Biochemist: A phenylalanine stands out in this site, a greasy ring on a helix with charged residues not far off. It belongs to the CATRA-Associated Small Protein domain-containing protein from Cryptosporangium, and the binder is a nanobody, numbered sequentially along its chain.

The target reads: MPGSESVSTLPAHLVDEFRHVLADLSGRWLLPSADWEAVESWVGRGEDALRTGDRDEFTQVVRELAFYGSGRAVDASRGSREGPPPRLRERTRRIIHTLRPPAHDEPR

The starting nanobody reads: EVQLLESGGGLVQPGGSLRLSCAASGRTSDIYLMAWFRQAPGKERELVSEILKYGSAFYADSVKGRFTISRDNSKNTLYLQMNSLKPEDTAVYYCNAKRRVGGGTADYWGQGTLVTVSS

Structural biologist: That ring is the target's F67, in a mostly helical site. Every structure and outcome here is computed, with effects on binding inferred from predicted complexes rather than measured.

Biochemist: What does R100I do in the binder's CDR3? The arginine forms a salt bridge with target D35, lies against F67, Y68 and G71, and hydrogen-bonds to the Y68 backbone.

Structural biologist: The design is far less likely to bind, by the model, and has no reliable placement. Isoleucine lacks the reach and charge to pair with D35, which probably matters.

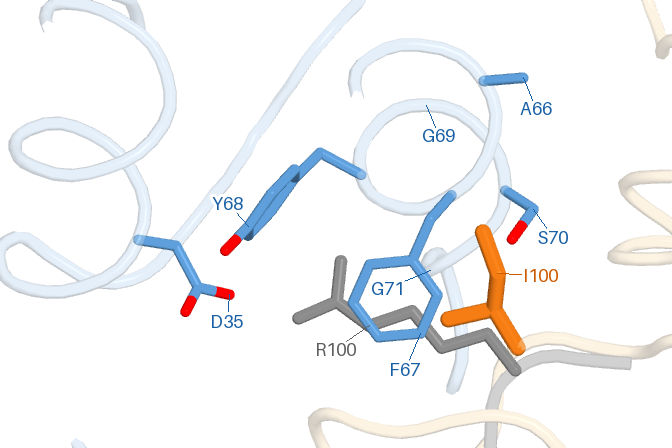
R100I laid onto the parent's pose near target D35, F67 and Y68, with the old side chain gray, the new one orange and target residues blue. Here and below, any dashes link polar atoms that lie close in one sampled model; the text goes by what most predictions agree on, which may be fewer bonds.

Biochemist: And Y54L in CDR2? The tyrosine covers target E17, H20, V21 and D24, hydrogen-bonding to D24 and, through its backbone, to E17.

Structural biologist: Predicted binding becomes much less likely, and the complex is too uncertain to read contacts from. Leucine may be a poor substitute for a broad, flat ring on this helix.

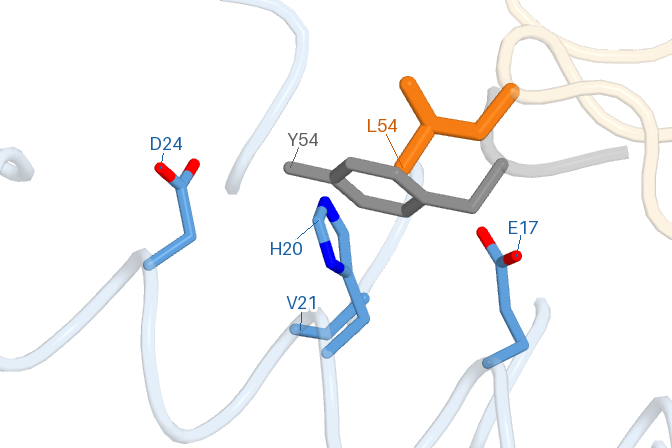
Y54L beside target E17, H20, V21 and D24.

Biochemist: Also in CDR2, S56 hydrogen-bonds to target H13 and rests against E17, which its backbone bonds to as well. How does S56P fare?

Structural biologist: It is far less likely to bind, with no dependable pose from the model. Proline has neither a hydroxyl nor a backbone NH, so it plausibly disrupts those bonds and distorts the turn.

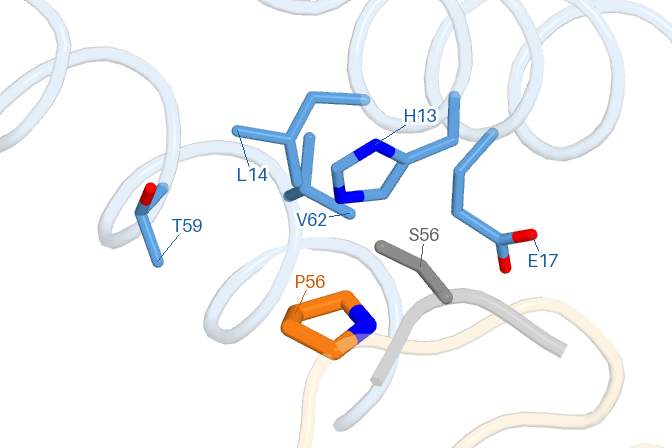
S56P near target H13, L14 and E17.

Biochemist: What about Y54H with A57R? Y54 spans the target patch from E17 to D24, while A57 only grazes H13.

Structural biologist: Again the modelled chance of binding drops sharply, and no pose is convincing. Histidine's smaller, more polar ring may cover the patch poorly, but the bulky arginine could also be responsible.

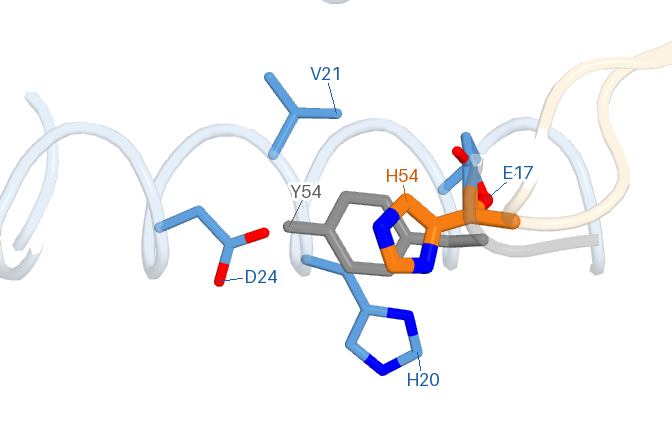
Y54H beside target E17, H20, V21 and D24.

Biochemist: In CDR1, Y32 lies against target A66, F67 and S70. What happens with Y32I?

Structural biologist: The model finds binding less likely and cannot place the nanobody with confidence. Hydrophobicity alone apparently isn't enough here; the branched shape may fit badly.

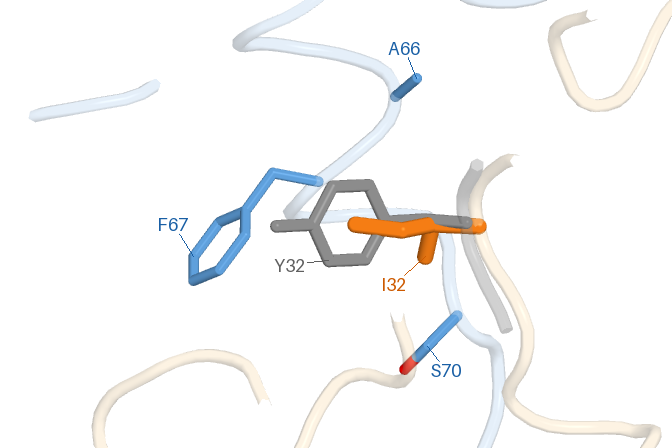
Y32I near target A66, F67 and S70.

Biochemist: And Y32P, replacing the same ring against A66, F67 and S70?

Structural biologist: This design is more likely to bind, by the model, and becomes the parent. Proline keeps those neighbours, while binder L33 gains contact with F67 and L52 shifts from target V62 to R63. Binder R100 loses its bond to the Y68 backbone, and K53 nears the like-charged target R28. A compact, rigid residue may help CDR1 settle around F67.

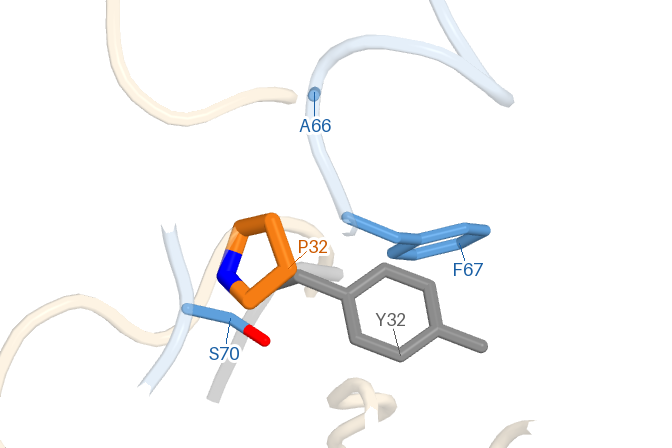
Y32P near target A66, F67 and S70.

Biochemist: How about Y54E with F58Y in CDR2? Y54 now touches target E17, H20 and D24, keeping its hydrogen bonds, and F58 touches T59.

Structural biologist: The pair is much less likely to bind in the prediction, which yields no trustworthy pose. A glutamate between the acidic E17 and D24 would probably be repelled, though its effect can't be separated from that of F58Y.

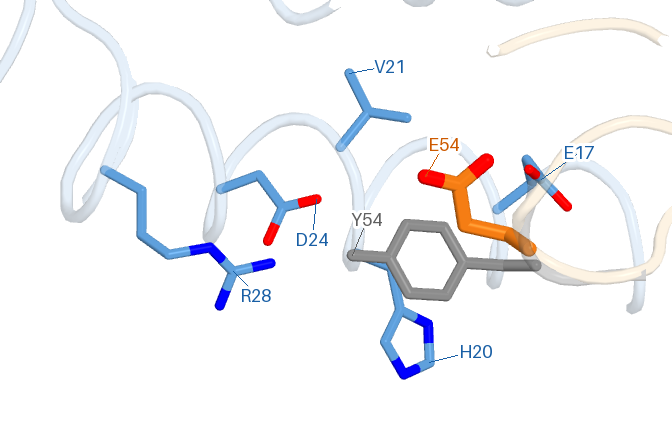
Y54E laid onto the parent's pose near target E17, H20, V21 and D24.

Biochemist: T105 in CDR3 has no steady contact with the target. What does T105V change?

Structural biologist: The predicted likelihood of binding is about the same, so the parent stays. Valine swaps a hydroxyl for a methyl and brushes target F67, perhaps too lightly to matter.

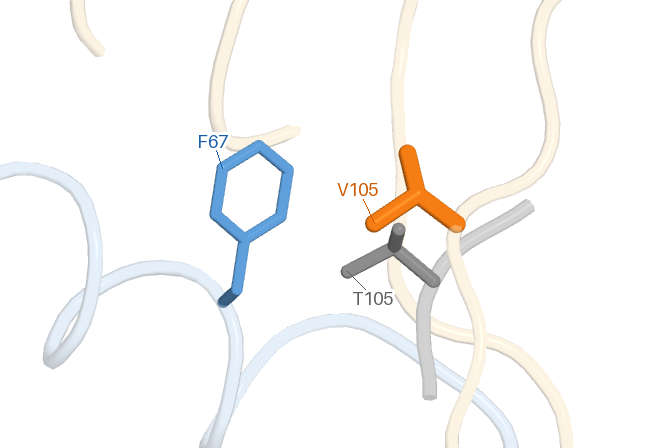
T105V near target F67.

Biochemist: What of R27K with P32N in CDR1? R27 sits near the like-charged target R72, and P32 meets A66, F67 and S70.

Structural biologist: Together they make binding less likely, by the model. K27 has no steady contact. N32 touches A66 and G69 and hydrogen-bonds to the A66 backbone, but leaves F67 and S70. That polar bond may be a poor trade for contact with the ring, although either mutation could contribute.

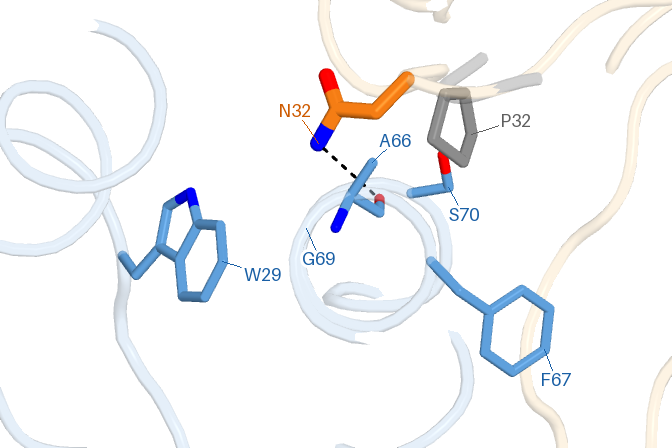
P32N near target A66, F67, G69 and S70.

Biochemist: And G104S together with T105V? Neither CDR3 residue consistently touches the target in the parent.

Structural biologist: The model rates this design more likely to bind, and both mutations carry forward. S104 makes no steady contact, V105 skims target F67, and binder S56 now also leans on target H13. Since T105V alone changes little, G104S seems to make the difference, by itself or with the valine. The contacts don't explain it well; serine might stiffen the loop.

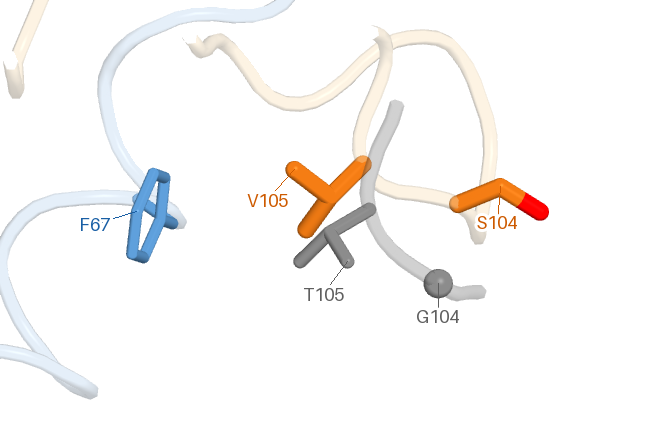
G104S and T105V, with target F67.

Biochemist: On this new parent, what does P32Y do? The proline still meets target A66, F67 and S70.

Structural biologist: Restoring tyrosine makes predicted binding far less likely. It touches the same residues, and binder L52 and R100 regain their contacts with V62 and the Y68 backbone. But L33 loses F67, and K53 loses a backbone bond to E17 while moving away from R28. Proline's value therefore seems to lie in how it seats the surrounding loops.

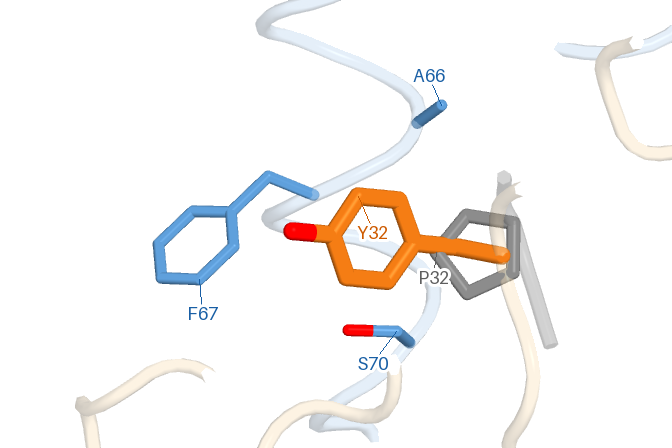
P32Y near target A66, F67 and S70.

Biochemist: What about S56G with G102E? S56 nestles against target H13 and E17, hydrogen-bonding to both, while G102 in CDR3 only brushes R78.

Structural biologist: By the model, this one is less likely to bind. G56 keeps only the backbone bond to E17, and E102 lands near the acidic target D75. Binder F58 picks up R63, but lost hydrogen bonds, charge repulsion or both may outweigh that.

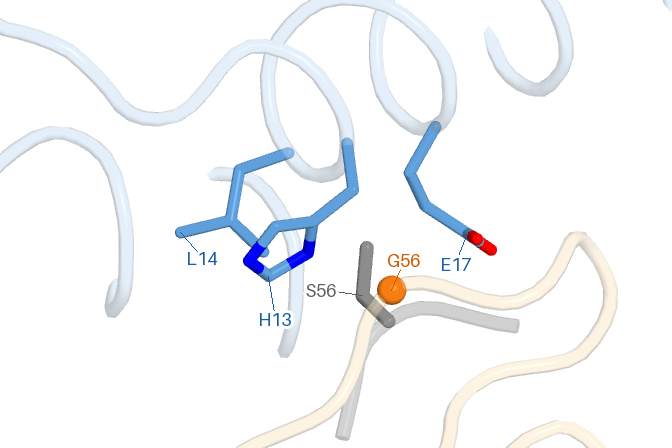
S56G near target H13, L14 and E17.

Biochemist: And R100N? In this parent, R100 pairs with target D35, lies along F67 and Y68, bonds to S70 through its backbone, and sits near the like-charged R78.

Structural biologist: The computed prospect of binding falls steeply. Asparagine retains F67 and the S70 bond but loses D35 and Y68. As with isoleucine, this suggests a need for length and positive charge, even with R78 nearby.

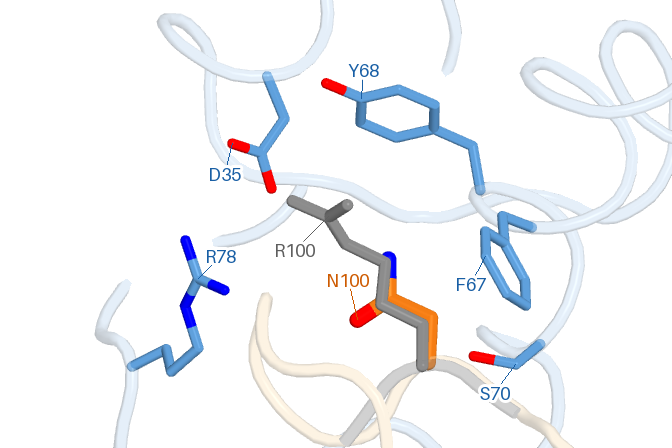
R100N among target D35, F67, Y68, S70 and R78.

Biochemist: What happens when L33E joins R100I? L33 in CDR1 touches target F67, and R100 has its D35 salt bridge and neighbouring contacts.

Structural biologist: The model makes this design far less likely to bind. E33 keeps F67 and forms a salt bridge with R63, while I100 touches F67, S70 and G71 without reaching D35. Binder K53 and Y54 also lose their salt bridge and packing, respectively, with D24. R100I is very costly alone in the starting design, so it may account for this without any harm from L33E.

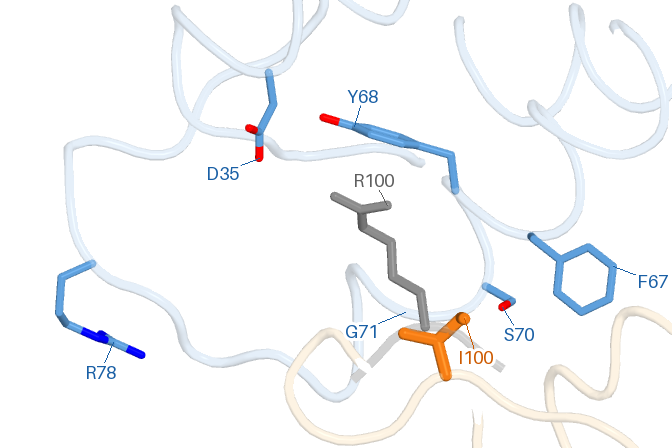
R100I among target D35, F67, Y68, S70 and G71.

Biochemist: How does Y54F with A106V do? Y54 covers target E17, H20 and D24, with hydrogen bonds to E17 and D24, and A106 in CDR3 has no steady contact.

Structural biologist: Binding is more likely, by the model, and this design becomes the parent. F54 gives up the D24 hydrogen bond but keeps the other contacts and adds V21. V106 stays off the target, and binder D30 gains contact with S70. The ring appears to matter more than its hydroxyl, although neither mutation can take the credit alone.

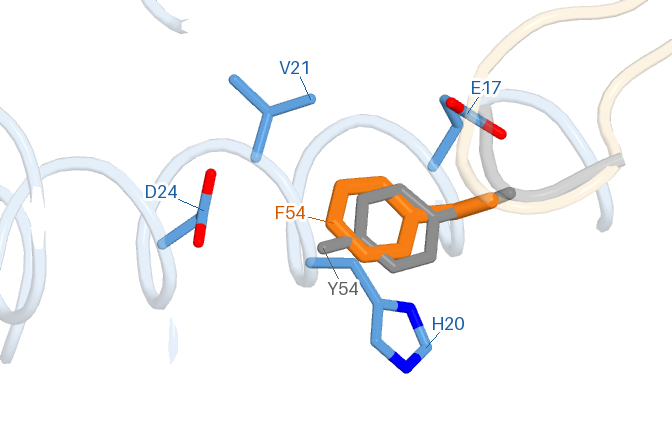
Y54F beside target E17, H20, V21 and D24.

Biochemist: And L33R, where the leucine rests against target F67?

Structural biologist: Predicted binding is about as likely as before, so leucine stays. R33 keeps F67 and forms a salt bridge with target E64, and binder D30 gains one with R72. However, R33 also presses against the positive R63, so the gains and the repulsion may cancel.

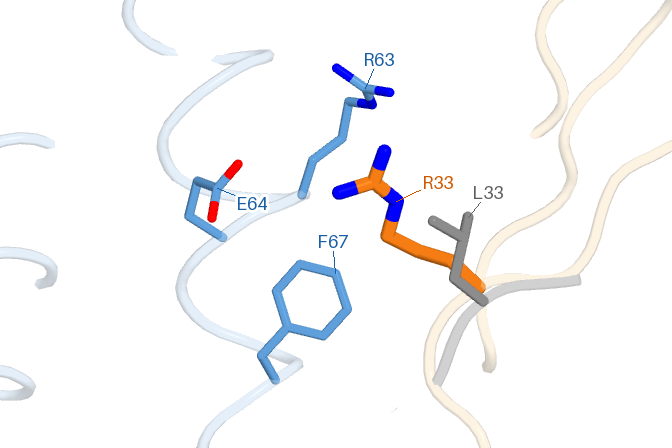
L33R near target R63, E64 and F67.

Biochemist: Which design comes out best overall?

Structural biologist: The one carrying Y32P, Y54F, G104S, T105V and A106V. By the model, it is far more likely to bind than the start, and its interface is confidently predicted.

Its sequence is: EVQLLESGGGLVQPGGSLRLSCAASGRTSDIPLMAWFRQAPGKERELVSEILKFGSAFYADSVKGRFTISRDNSKNTLYLQMNSLKPEDTAVYYCNAKRRVGGSVVDYWGQGTLVTVSS

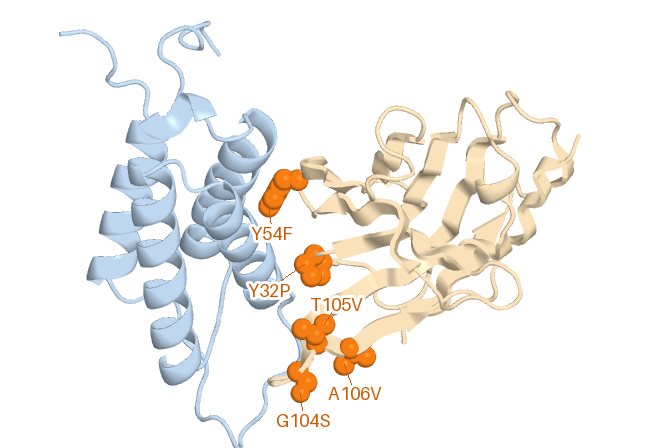
The final complex, with the target pale blue, the binder pale orange and side chains that differ from the start as orange spheres.

Biochemist: So what does this target want from a binder?

Structural biologist: The predictions favor surrounding target F67, here with binder P32, L33, K98, R100 and V105. At 32 they prefer compact, rigid proline to tyrosine or isoleucine. At 100 they favor arginine, long and positive enough to reach target D35, over short, neutral replacements. Position 33 tolerates leucine or arginine.

Along the target helix from H13 to D24, they favor phenylalanine or tyrosine at binder 54 and a small hydrogen-bonding serine at 56, with the CDR2 backbone bonding to E17. Salt bridges from binder K53 to D24 and from E50 to R63 flank these contacts, though no mutation tests them directly. In CDR3, serine at 104 is favored alongside V105, for reasons the contacts leave unclear.

The predictions argue against leucine at 54 and proline at 56. Less certainly, because these mutations come in pairs, they also disfavor histidine at 54, asparagine at 32, glycine at 56, and acidic side chains facing target E17, D24 or D75.